Researcher: The surface our binder covers is a mostly helical stretch of an Acinetobacter phage XkdN-like protein, where lysines and other polar side chains surround a few hydrophobic ones. The binder is a helical minibinder of 92 residues.

The target sequence is: MSLINKFLEITEKPRFEVVEVEKLGKIGLRLLTIETRDEWLEAQKNDPKTAFPILMKNTVCDPDSGELVLQELETEQLRKLPAMVEKDLFSKICKANGIKTQVEAKQEEELKNSEAGQN

The starting binder is: SELEELAAAILKVFLQIWFKPGDEESEKLAEKILKQGSEYANLSEEELVEKFEEAREEFKKAKTDEEVYKTLLKLARTAYYLQKKIKERKAQ

Predicted starting complex, target first:
Amino acid sequence: MSLINKFLEITEKPRFEVVEVEKLGKIGLRLLTIETRDEWLEAQKNDPKTAFPILMKNTVCDPDSGELVLQELETEQLRKLPAMVEKDLFSKICKANGIKTQVEAKQEEELKNSEAGQN
Amino acid sequence: SELEELAAAILKVFLQIWFKPGDEESEKLAEKILKQGSEYANLSEEELVEKFEEAREEFKKAKTDEEVYKTLLKLARTAYYLQKKIKERKAQ
């Protein structure tokens, strides 16, 4: 299979993982594409209240078919999700997508500097 | 108010981007990092609104990952102190 065909194959079929989320049970999580990641990042900048709803609409899917299931819900309905469920769901979306931030390294470095004392 | 809601939304975005989900120690560390913005601690609510809006424009213009992280940290710190100031006013 050519390298070009490998790229096309990845873009043509939605990939998703099946996870268990507190109070929601078994759901599918479509992997972000460059397009849906960019949509999420733009929402963070322009209308941060909609950022997580947009992320959910582009990732939460039927665990058997992989079809997106939240697209027709209003953002305000999705913002009523319990915070504990939002936290668990967000964590699993990040894990499914291999999202790692430099925040942990920076947080740990600042804590280390604070504990190291003075020399 | 809409400003309070926006500040809360910004803090949520900060925690999601800067914070490792599901870790209590990370939440405590995030609060320590927010408190390090001590230059905002003694500003008036009006001054904090001005700084918050300035930081928000910087965040919107960020292009690189480093710019995003740096500008979001500044924005989150202003949001943190703005929320505290508003809560203090409402408690009076």

How do they meet?

Modeller: All the structures and outcomes we discuss are computed predictions, and none comes from an experiment. The binder's first helix lies across target Gln44, Pro48 and Lys49 and reaches target Glu86 and Phe90. The following loop also meets Phe90, the second helix contacts target Lys87, Gln107 and Leu111, and the third lies beside target Lys45.

Researcher: Each step changes the incumbent, meaning the best binder so far. What does Pro21→Ile do, in the loop after the first helix?

Modeller: It is predicted to be harmful. The proline rests against target Phe90, whereas the isoleucine variant cannot be placed reliably on the target. Proline restricts the backbone, so it may hold this loop in a shape that suits the aromatic ring. The starting design remains the incumbent.

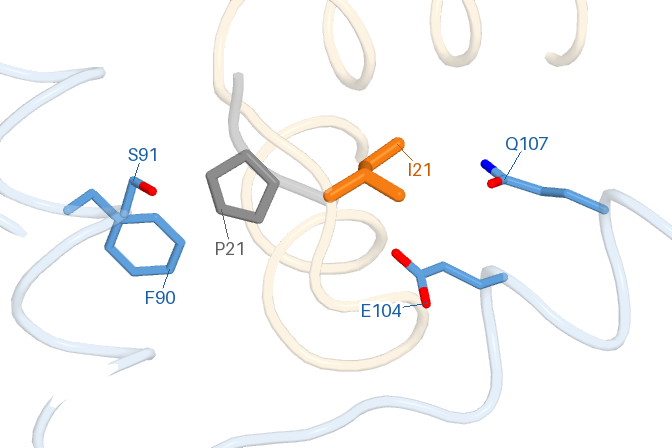
Pro21→Ile is overlaid on the earlier pose, with the old side chain gray, the new one orange, and target Phe90, Ser91, Glu104 and Gln107 blue. Dashes in these pictures mark polar contacts in a single prediction; the text counts only contacts that most of the models share.

Researcher: And Phe59→His, in the third helix?

Modeller: That variant is expected to be a weaker binder. Phenylalanine lies against target Lys45, and with histidine the binding arrangement becomes uncertain. Lysine has a hydrocarbon stem beneath its charged tip, which a smaller, more polar ring probably covers less well. Phenylalanine stays.

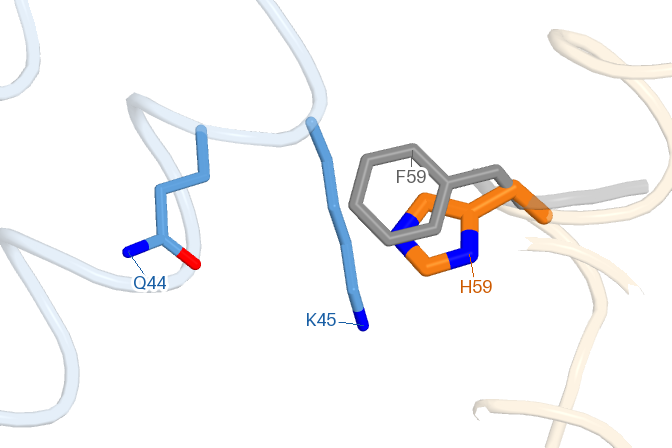
Phe59→His is superimposed on the earlier pose beside target Gln44 and Lys45.

Researcher: What about Ile10→Tyr, in the first helix?

Modeller: This replacement is computed to be highly favorable. Isoleucine contacts target Pro48. Tyrosine keeps that contact, extends along target Lys45 and hydrogen-bonds to the lysine's backbone. The gain plausibly comes from pairing a broad ring with a hydroxyl that can reach the main chain. This variant becomes the incumbent.

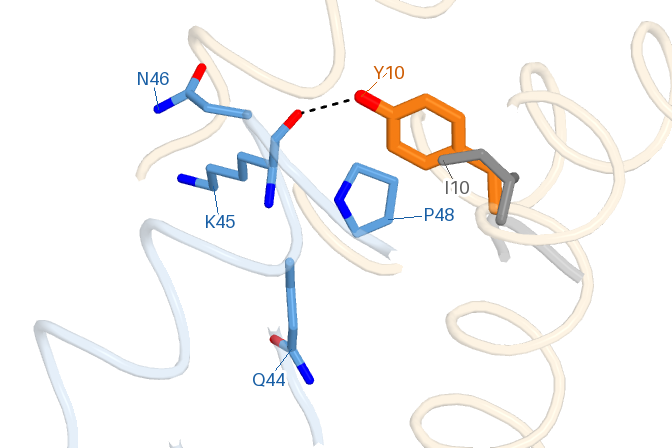
Ile10→Tyr is shown with target Gln44, Lys45, Asn46 and Pro48.

Researcher: How does Glu27→Trp fare, in the second helix?

Modeller: It is predicted to be very harmful, so glutamate stays. Glutamate forms a salt bridge with target Lys87, while the tryptophan variant has no dependable placement. Losing the charge pair could be responsible, as could the added bulk.

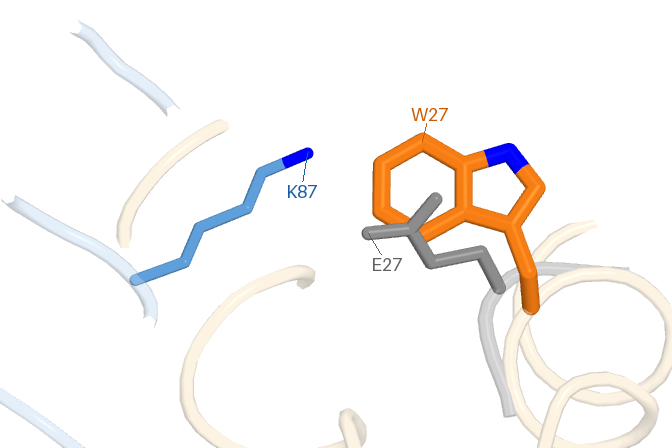
Glu27→Trp is laid onto the earlier pose next to target Lys87.

Researcher: Back in the first helix, what comes of Val13→Ser?

Modeller: A much weaker binder is expected. Valine nestles against target Gln44, but serine only grazes it and target Pro48. Binder Ile17 picks up contact with Gln44, evidently without making up the loss. A small polar side chain seems to fill this space poorly, and valine is kept.

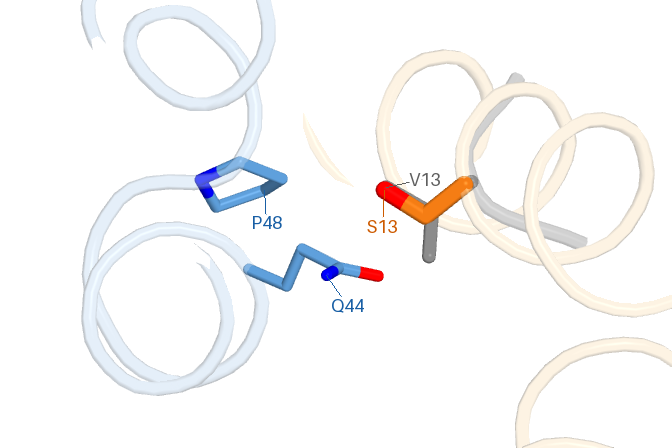
Val13→Ser appears with target Gln44 and Pro48.

Researcher: And Val13→His at the same position?

Modeller: That is computed to be strongly unfavorable. Valine's fit against target Gln44 gives way to a complex too uncertain to interpret. Histidine is larger than valine and serine is smaller, but both are more polar, so I infer a preference for compact hydrophobic bulk. The incumbent stands.

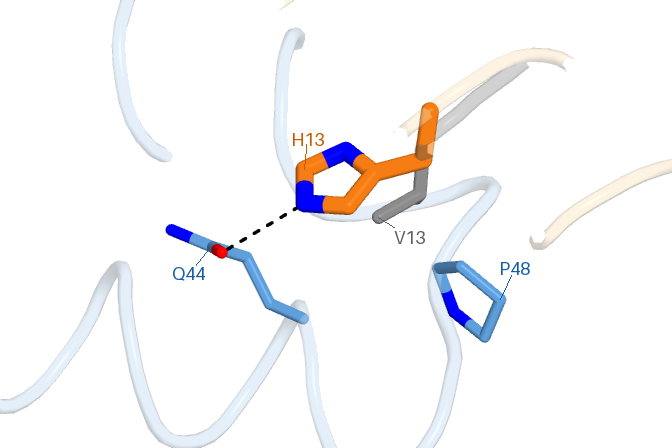
Val13→His is drawn beside target Gln44 and Pro48.

Researcher: What does Pro21→Met do in the loop?

Modeller: It is predicted to be very harmful and is set aside. In this incumbent, proline touches target Lys87 as well as Phe90. With methionine, no trustworthy arrangement emerges. Methionine is hydrophobic but flexible, which suggests that a greasy side chain alone cannot stand in for the proline ring.

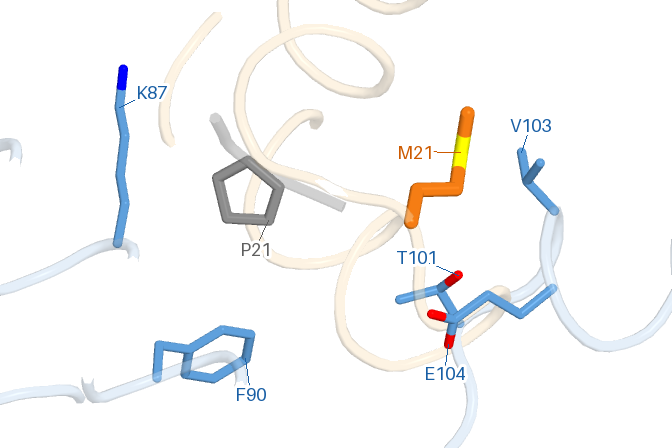
Pro21→Met is overlaid on the earlier pose among target Lys87, Phe90, Thr101, Val103 and Glu104.

Researcher: How about Lys60→Tyr, in the third helix?

Modeller: The variant is expected to be a far weaker binder. Binder Lys60 lies against target Lys45, presumably through their hydrocarbon stems, since both tips are positive. Tyrosine leaves the binder's position unresolved. A rigid ring may not fit where a flexible chain does, and lysine stays.

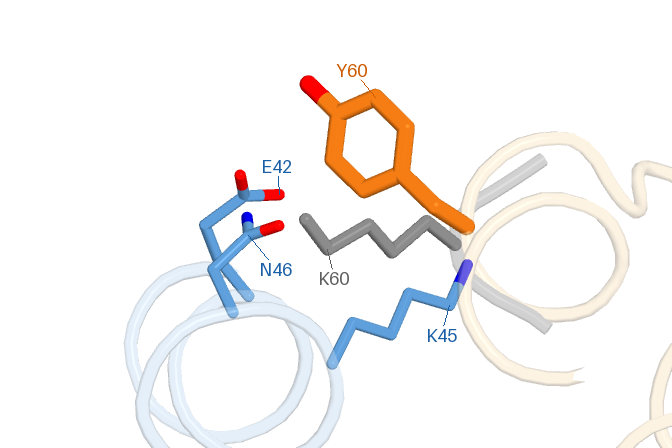
Lys60→Tyr is set on the earlier pose near target Glu42, Lys45 and Asn46.

Researcher: What happens with Tyr10→Ala?

Modeller: This step is computed to be highly unfavorable. The alanine variant has no reliable fit, and a methyl group could hardly reproduce tyrosine's coverage of target Lys45 and Pro48, let alone its hydrogen bond to the backbone. Tyrosine is retained.

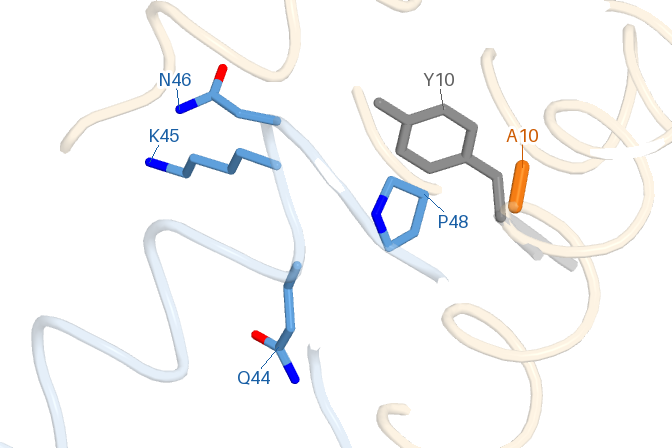
Tyr10→Ala is superimposed on the earlier pose with target Gln44, Lys45, Asn46 and Pro48.

Researcher: And a polar residue in the loop, Pro21→Gln?

Modeller: A much weaker binder is expected, so proline remains. Its contacts with target Lys87 and Phe90 give way to an uncertain complex. Branched, flexible and polar substitutes all fall short here, which points toward proline's particular shape and backbone constraint.

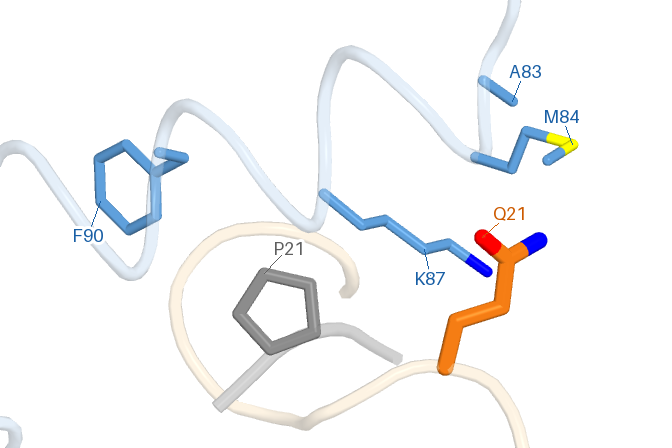
Pro21→Gln is laid onto the earlier pose beside target Ala83, Met84, Lys87 and Phe90.

Researcher: How does Tyr10→Met compare with the incumbent?

Modeller: It is predicted to be very harmful, and tyrosine stays. The variant cannot be positioned with confidence, so its contacts are unknown. Methionine is longer than alanine, but it still lacks the flat ring that covers target Lys45 and Pro48, and it has no hydroxyl. These replacements do not tell us which feature matters more.

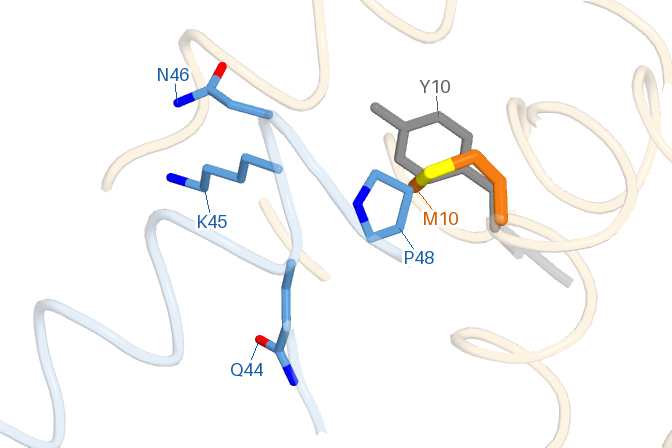
Tyr10→Met is overlaid on the earlier pose near target Gln44, Lys45, Asn46 and Pro48.

Researcher: What about Val68→Glu, in the fourth helix?

Modeller: That variant is expected to be a stronger binder. Valine makes no consistent contact with the target, whereas glutamate lies against target Lys45 and forms a salt bridge with it. The longer, acidic side chain seems to complement a lysine already flanked by binder Tyr10, Phe59 and Lys60. The new incumbent carries both Tyr10 and Glu68.

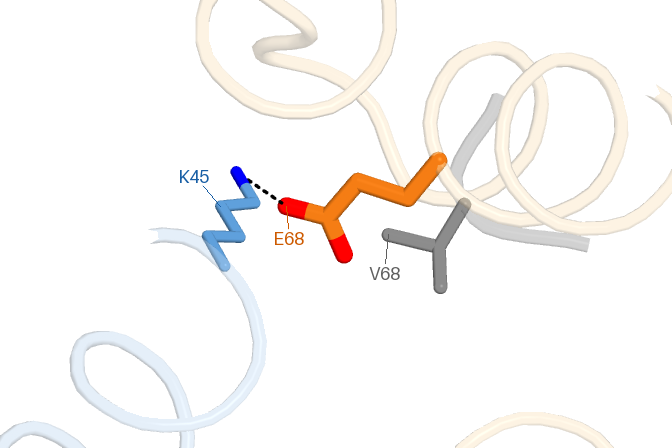
Val68→Glu is shown with target Lys45.

Researcher: On that background, what does Phe59→Leu do?

Modeller: It is computed to be strongly unfavorable. Leucine still touches target Lys45, but the backbone of binder Ala62 loses its hydrogen bond to that lysine. New contacts from binder Val13 to target Pro48 and binder Ile17 to target Gln44 do not compensate. Taken with the histidine result, this suggests that a large nonpolar ring helps seat the lysine. Phenylalanine is kept.

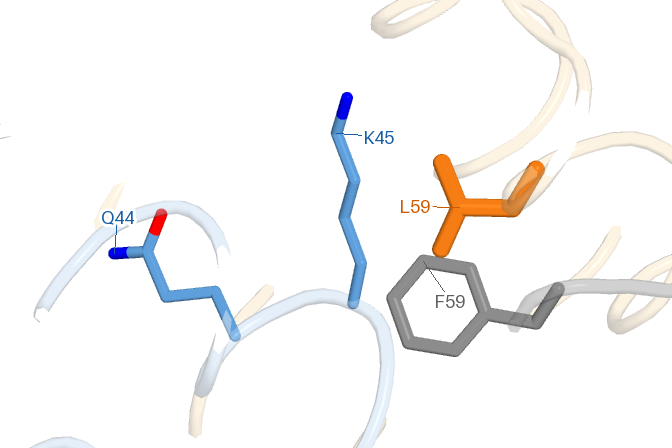
Phe59→Leu appears beside target Gln44 and Lys45.

Researcher: And Ile17→Tyr, near the end of the first helix?

Modeller: This replacement is predicted to be harmful. Isoleucine's backbone hydrogen-bonds to that of target Gln102, while tyrosine only brushes target Gln44 and Val103, and the binder shifts. Binder Trp18 loses its contact with Gln102 and its backbone hydrogen bond with Val103, instead leaning on Val103, which binder Phe19 no longer touches. Binder Gln36 gains a hydrogen bond to target Ser114, and binder Tyr69 meets target Lys106. The rearrangement apparently costs more than it returns, so the incumbent holds.

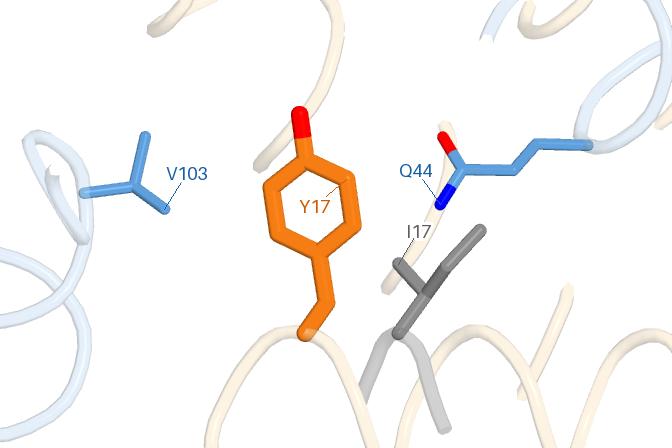
Ile17→Tyr is drawn with target Gln44 and Val103.

Researcher: What is the outcome of Lys60→Trp?

Modeller: A far weaker binder is expected, and lysine stays. Where the incumbent has Lys60 against target Lys45, the variant has no convincing placement at all. As with tyrosine, a bulky aromatic group may crowd this part of the target helix.

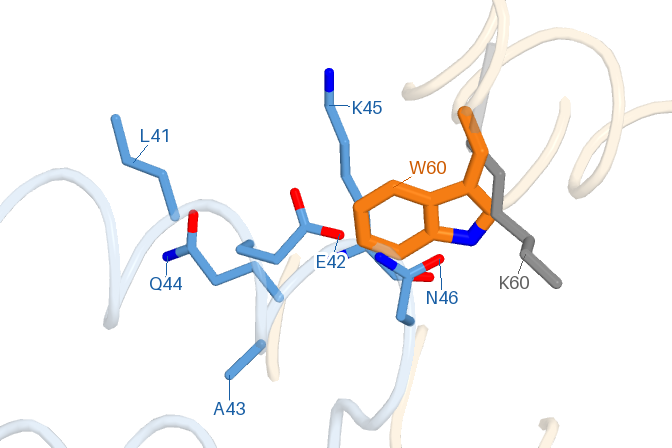
Lys60→Trp is set on the earlier pose along target Leu41 through Asn46.

Researcher: How does Ile17→Arg fare?

Modeller: It is predicted to be helpful. In place of isoleucine's backbone link to target Gln102, arginine hydrogen-bonds to target Gln44. Binder Arg56 also gains a hydrogen bond to the backbone of target Asn46, while binder Gln16 loses its bond to target Glu86. A long, flexible hydrogen-bond donor plausibly suits the glutamine's amide, though the changes elsewhere may contribute. Arg17 joins Tyr10 and Glu68 in the incumbent.

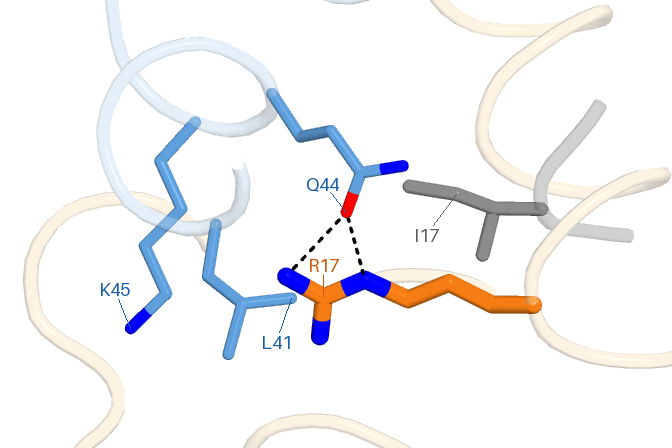
Ile17→Arg is shown with target Leu41, Gln44 and Lys45.

Researcher: And Arg17→Trp from there?

Modeller: That step is computed to be unfavorable, so arginine remains. Tryptophan also hydrogen-bonds to target Gln44, its backbone bonds to target Thr101, and binder Trp18 gains contact with target Gln107. These contacts do not explain the decline.

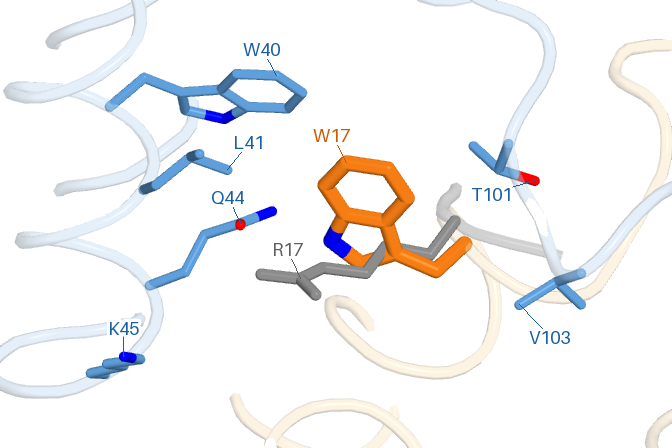
Arg17→Trp appears among target Trp40, Leu41, Gln44, Lys45, Thr101 and Val103.

Researcher: Which design comes out best overall?

Modeller: The one carrying Ile10→Tyr/Ile17→Arg/Val68→Glu. It is expected to be a much stronger binder than the start, and its interface is predicted with confidence.

Its sequence is: SELEELAAAYLKVFLQRWFKPGDEESEKLAEKILKQGSEYANLSEEELVEKFEEAREEFKKAKTDEEEYKTLLKLARTAYYLQKKIKERKAQ

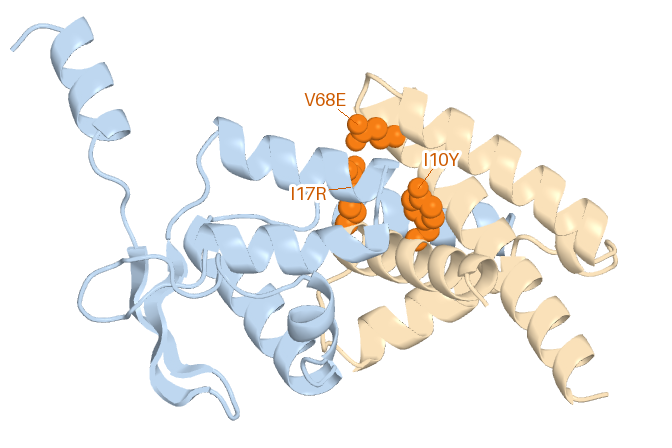
The whole final complex shows the target in pale blue and the binder in pale orange, with the side chains of Ile10→Tyr/Ile17→Arg/Val68→Glu as orange spheres.

Researcher: So what does this target want from a binder?

Modeller: The predictions favor surrounding target Lys45 with partners for its stem, charge and backbone. On the binder, that means tyrosine at 10 to reach the backbone and cover target Pro48, phenylalanine at 59, a flexible lysine at 60 and an acidic glutamate at 68. Beside target Gln44, they favor a compact hydrophobic valine at binder position 13 and a hydrogen-bonding arginine at 17. Around target Lys87 and Phe90, they favor glutamate at binder position 27 for the salt bridge and proline at 21 in the loop.

Salt bridges from binder Glu5, Lys12 and Glu66 to target Lys49, Glu86 and Lys106, respectively, also appear in the modelled interface, though no step tests them.

In the binder, the predictions argue against aromatic bulk at 17, 27 or 60, polar substitutes at 13, and giving up the rings of Tyr10, Pro21 or Phe59. They also caution against judging by contacts alone, since Leu59 and Trp17 each keep their predecessor's target partner and still give a weaker predicted binder.